# Editing an antibody Fv against a STAS domain-containing protein

The target is a STAS domain-containing protein: MTYLPTPCRVRDLPGCTMFTLPPEIDLSNATAVFDAVATAVHARGDRLAMLVLDLTGTRFMDSQGARLVDDVRRLLGPRVPLRVAASPSGVPRRVLELTGVRRDVPVYDDASQARSA

The starting antibody Fv is: VH: DVQLQESGPSLVKPSQTLSLTCSVTGDSISRGFWSWIRKFPGNRLEYMGYVGTGGLTYYNPSLKSRISITRDTSKNQYYLDLNSVTTEDTATYYCANDNLDYWGQGTLVTVSA VL: DIVLTQSPATLSVTPGNSVSLSCRASQSIEKDLHWYQQKSHESPRLLIKYASTLESGIPSRFSGSGSGTDFTLSINSVETEDFGMYFCQQYFDLPLTFGGGTKLEIK

The structures and binding outcomes here are all predictions, with no experimental measurements behind them.

## The light-chain loops and the surface around P14

Round 1 makes the edit L:Y50L, and predicted binding falls sharply. (H: and L: mark the sequentially numbered heavy and light chains; unprefixed residues are the target's.) The tyrosine in CDR-L2 rests against S112 on a target helix. With leucine there is no reliable model of the complex, which suggests that a branched aliphatic group replaces this polar ring poorly.

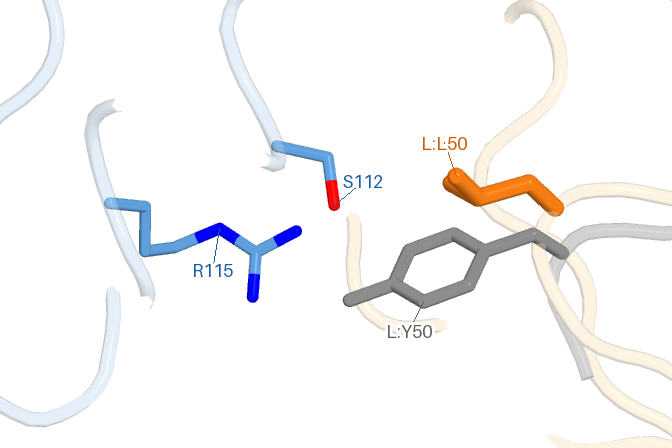
L:Y50L near S112 and R115, with the old side chain gray, the new one orange and target residues blue. Only one of the repeated predictions is pictured each time, with dashes for its possible hydrogen bonds; the text goes by what most predictions agree on, which may be fewer bonds.

In round 2, predicted engagement by the H:D98N/L:L94Q variant drops steeply. H:D98 only grazes P14, whereas L:L94 lies against D12, L13 and P14 and shares a backbone hydrogen bond with D12. Glutamine may be too polar for that spot, but the variant cannot be placed with confidence, and either edit could be responsible.

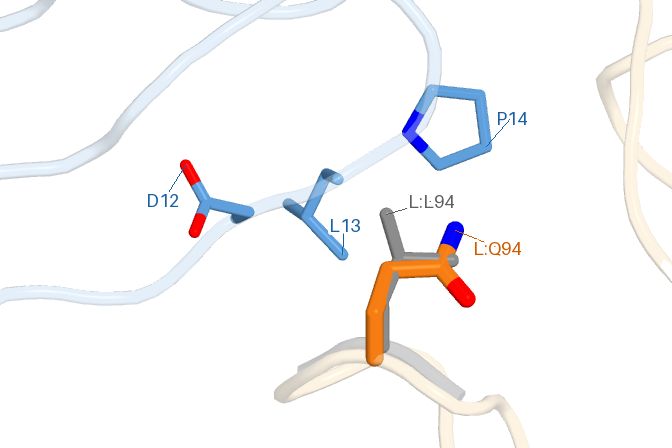
L:L94Q overlaid on the baseline pose beside D12, L13 and P14.

For round 3's H:F33V/H:L56E variant, predicted affinity rises above the baseline. Valine keeps phenylalanine's contact with P14 but gives up G15, while H:56 trades A49 for R47, a plausible neighbour for glutamate even without a modelled salt bridge. Elsewhere, H:Y50 gains a hydrogen bond to the G15 backbone and L:L96 meets P14, perhaps because the target loop seats differently. Neither edit can be credited alone, and both enter the baseline.

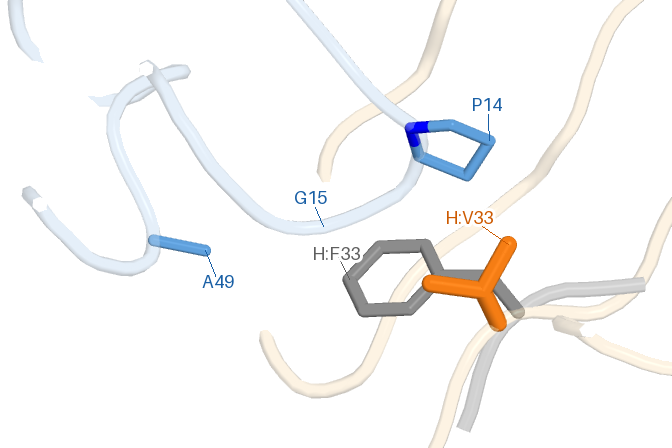
H:F33V with P14, G15 and A49.

## Along the R9–L13 strand

Carrying L:F92L/L:D93Y in round 4, the binder is expected to attach far less firmly. Both original CDR-L3 residues lean on R11. L:F92 also has a backbone hydrogen bond with it, and L:D93 bonds to the backbone of D12. Losing a ring at one position and adding one next door may disturb this arrangement, though no dependable pose shows how.

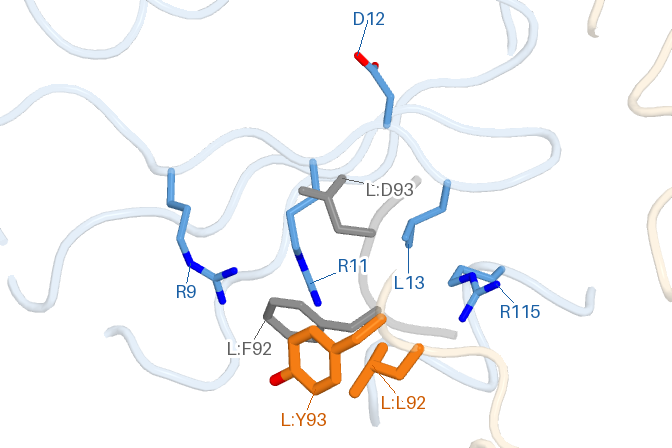
L:F92L/L:D93Y with R9, R11, D12 and L13.

Round 5 examines H:T57S/L:F92D, and predicted binding is greatly diminished. Serine loses threonine's faint contact with R47. Aspartate exchanges phenylalanine's contacts with R11 for salt bridges to R9 and R11, while L:E30 reaches R9 and L:Y50 hydrogen-bonds to S112. These look like gains, so the contacts alone do not explain the loss.

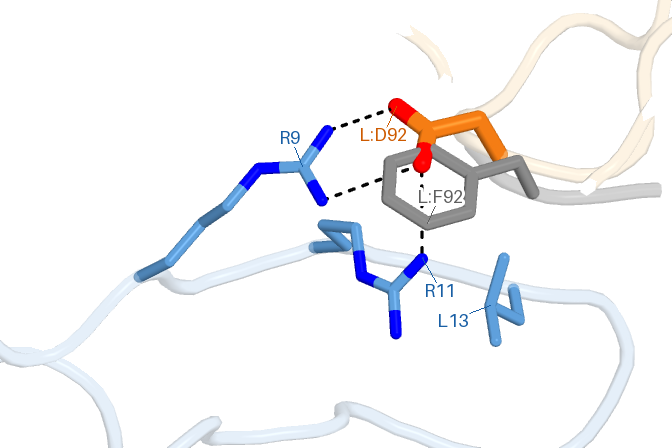
L:F92D beside R9, R11 and L13.

With L:Y50H/L:L94F in place for round 6, computed binding falls a long way. In the baseline, L:Y50 touches S112 and hydrogen-bonds to R115, and L:L94 fits along D12 to P14. Histidine has a shorter reach, and phenylalanine could crowd the backbone pairing with D12. The variant's placement is uncertain, and this round cannot separate the two effects.

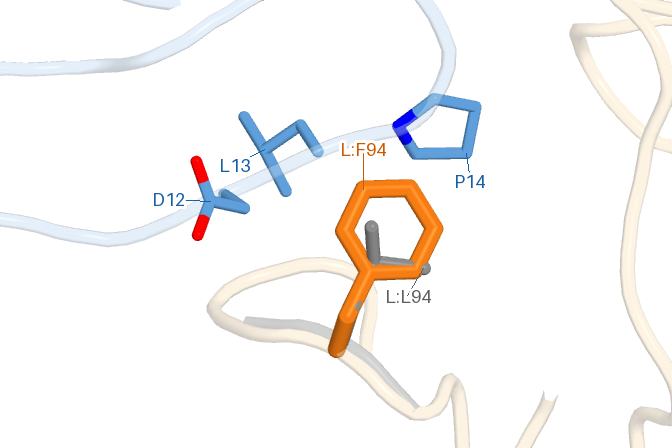
L:L94F superimposed on the baseline pose, with D12, L13 and P14.

In round 7, modelled engagement by L:F92Q/L:L94W weakens severely. One edit removes the ring lying against R11, and the other puts a bulky indole where leucine meets D12, L13 and P14. No trustworthy pose emerges, so lost packing and crowding both remain possible causes.

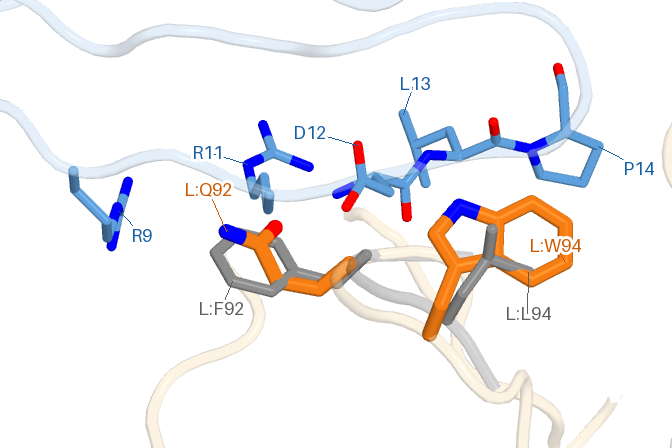
L:F92Q/L:L94W laid onto the baseline pose near R11, D12, L13 and P14.

For H:V33M/L:D32Y in round 8, predicted affinity sinks far below the baseline. Methionine lengthens a side chain that already reaches P14, and tyrosine removes the charge behind L:D32's salt bridge with R11. Either could be costly, and the modelled complex is too uncertain to say which.

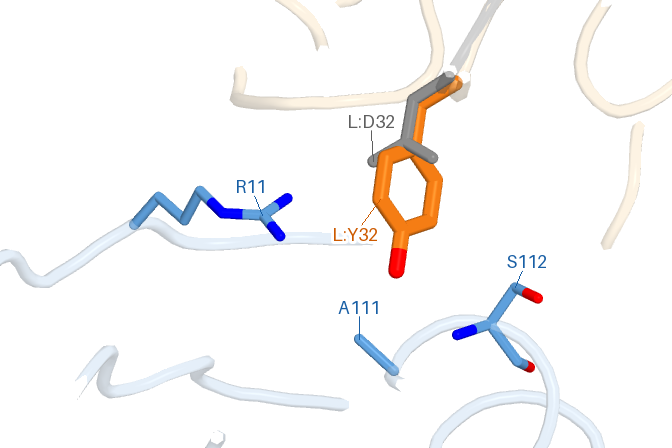
L:D32Y overlaid on the baseline pose near R11, A111 and S112.

## CDR-H3 and CDR-L3, from R115 to R11

Carrying H:D98E in round 9, the binder is predicted to attach more firmly. In the current baseline, this CDR-H3 aspartate forms a salt bridge with R115. Glutamate keeps the charge and adds a methylene, yet only brushes P14 and R115, so the contacts do not account for the improvement. H:D98E joins the baseline.

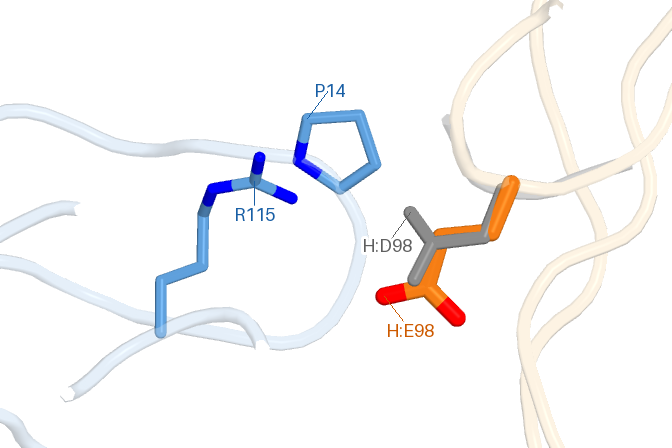
H:D98E with P14 and R115.

Round 10 tests H:Y50F/L:L94D, and computed binding is much reduced. The heavy-chain edit deletes the hydroxyl that bonds to the G15 backbone. The light-chain edit swaps a hydrophobic contact for a negative charge near D12, which could repel it. Without a credible pose, their shares of the loss are unknown.

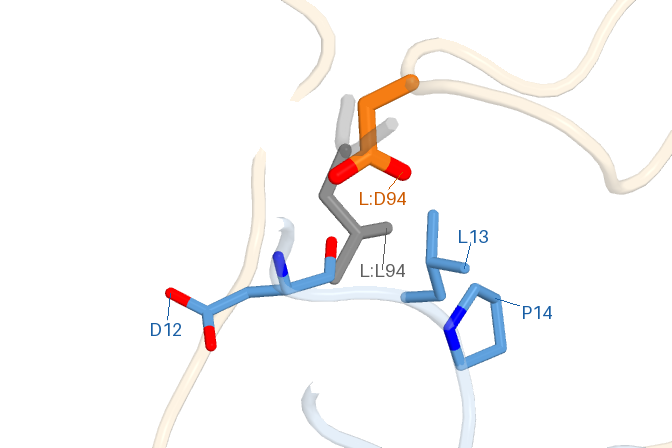
L:L94D beside D12, L13 and P14.

With L:F92L alone in round 11, predicted binding falls heavily. This half of round 4 is therefore enough to leave the complex ill-defined. Leucine is still hydrophobic and has the same backbone, so the likely loss is the flat aromatic face, which suits packing against an arginine such as R11.

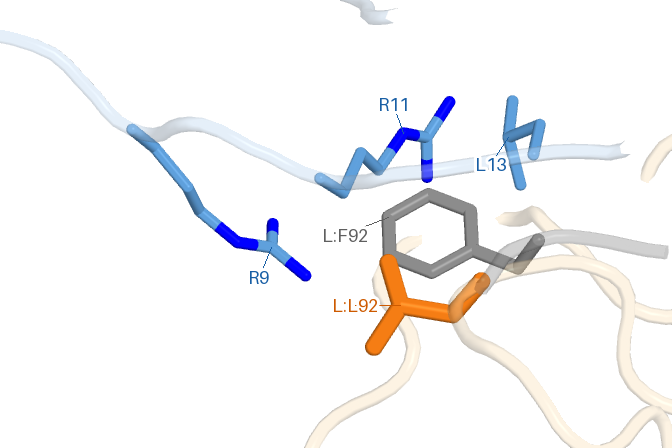
L:F92L with R9, R11 and L13.

## Around the P14–G15 loop

In round 12, predicted engagement by the H:Y50F variant wanes. Phenylalanine still sits against P14, but the hydrogen bond to the G15 backbone is gone. Since the two side chains differ only by a hydroxyl, that bond probably adds something the ring's packing cannot supply.

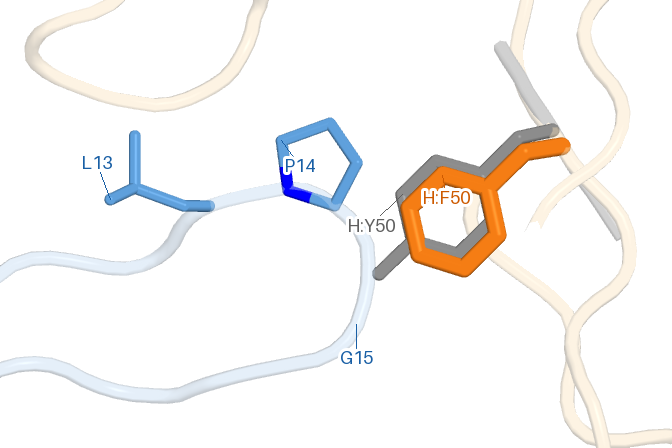
H:Y50F beside L13, P14 and G15.

For L:Y91W in round 13, computed affinity falls relative to the baseline. Tyrosine spans L13, P14 and R115, touching strand, loop and helix at once. Tryptophan keeps P14 and R115 but loses L13, suggesting that the larger ring fits this junction less well.

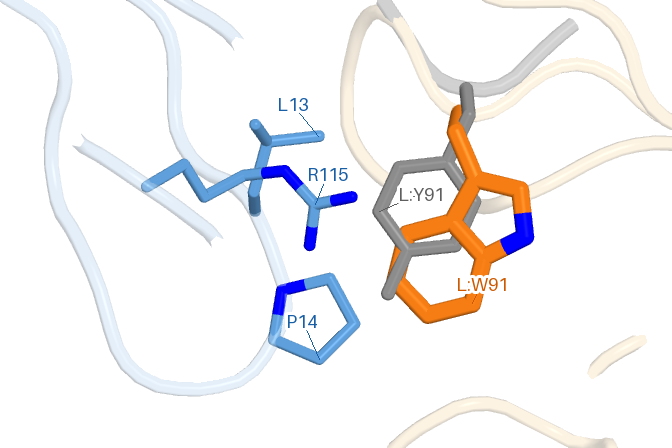
L:Y91W with L13, P14 and R115.

Carrying L:L96Y in round 14, the binder is expected to hold on much less firmly. The leucine is one of several side chains gathered around P14. There may be no room for a longer, rigid tyrosine, although the variant gives no reliable structure in which to check.

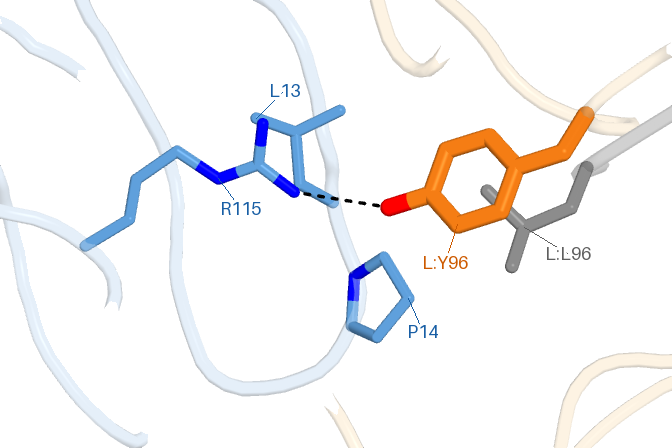
L:L96Y near L13, P14 and R115.

Round 15 examines H:Y50V, and modelled binding is severely diminished. Valine has neither the hydroxyl that reaches G15 nor the ring that covers P14, and the binder's position becomes uncertain. The loss is larger than with phenylalanine in round 12, which implies that ring and hydroxyl each contribute.

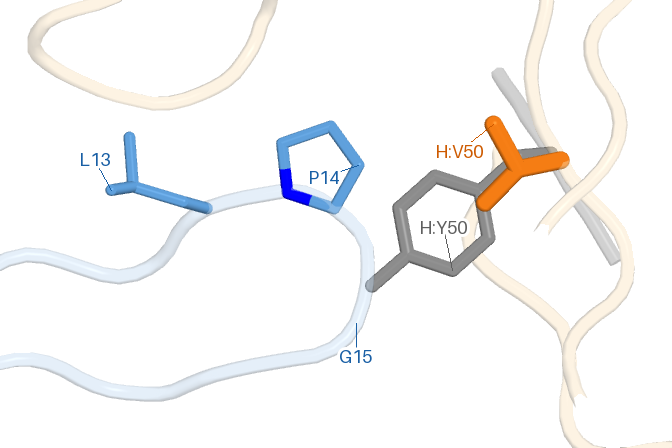
H:Y50V with L13, P14 and G15.

## The light chain at R11 and S112

With L:F92D in place for round 16, predicted binding falls. Aspartate again forms salt bridges with R9 and R11, and L:Y91 gains a hydrogen bond to R115, but the original packing and backbone bond with R11 disappear. Charged groups pay to shed water, so the new pairs may not repay what is lost. The drop is milder than in round 5, though the changed baseline prevents pinning that difference on H:T57S.

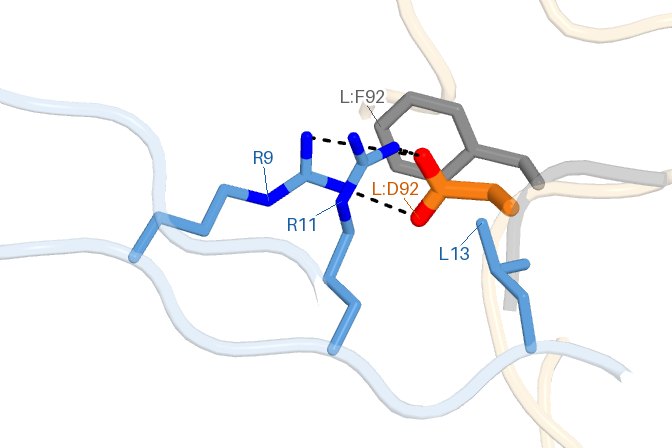
L:F92D near R9, R11 and L13.

In round 17, predicted engagement by the L:Y50H variant stays about level. Histidine hydrogen-bonds to S112, in place of tyrosine's packing there and its bond to R115. Set beside the leucine of round 1, this suggests that the site accepts a ring able to hydrogen-bond. It also points to L:L94F as the likelier problem in round 6, albeit on an earlier baseline. The edit is not kept.

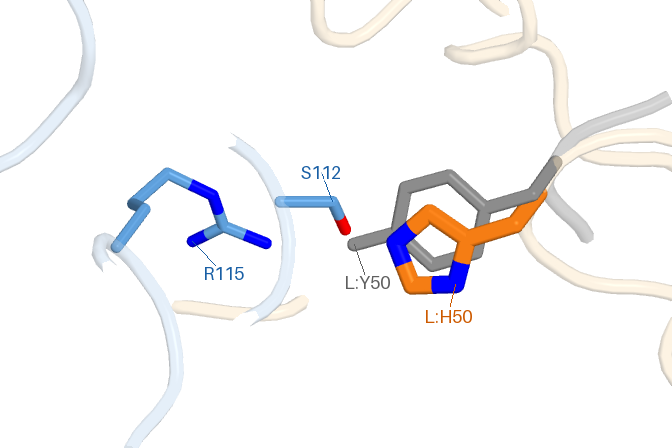
L:Y50H beside S112 and R115.

## What the target wants from a binder

The best design overall carries H:F33V/H:L56E/H:D98E: VH: DVQLQESGPSLVKPSQTLSLTCSVTGDSISRGVWSWIRKFPGNRLEYMGYVGTGGETYYNPSLKSRISITRDTSKNQYYLDLNSVTTEDTATYYCANENLDYWGQGTLVTVSA VL: DIVLTQSPATLSVTPGNSVSLSCRASQSIEKDLHWYQQKSHESPRLLIKYASTLESGIPSRFSGSGSGTDFTLSINSVETEDFGMYFCQQYFDLPLTFGGGTKLEIK

It is predicted to bind far better than the starting Fv, and its modelled interface is moderately confident.

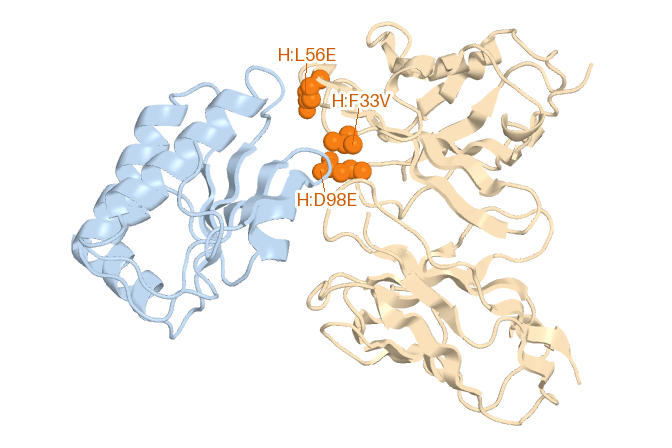
The final complex, with the target pale blue, the binder pale orange and the side chains changed by H:F33V/H:L56E/H:D98E as orange spheres.

The predictions favor close packing around P14, with leucines at L:94 and L:96, a tyrosine at L:91, and a tyrosine at H:50 whose hydroxyl reaches the G15 backbone. Along the strand, they favor an aromatic L:F92 against R11. The best model also retains hydrogen bonds from L:D93 and L:L94 to the D12 backbone, and salt bridges from L:E30 to R9 and L:D32 to R11.

At the helix, H:N99 hydrogen-bonds to R115, tyrosine or histidine serves at L:50, and glutamate is preferred to aspartate at H:98. A small hydrophobic H:V33 and an acidic H:E56 near R47 are favored as a pair.

The predictions argue against larger side chains at L:91 and L:96, aliphatic replacements for the rings at H:50, L:50 and L:92, and trading the L:F92 ring for salt bridges. Replacing L:L94 also looks risky: every such variant is predicted to bind far more weakly, although each carries a second edit.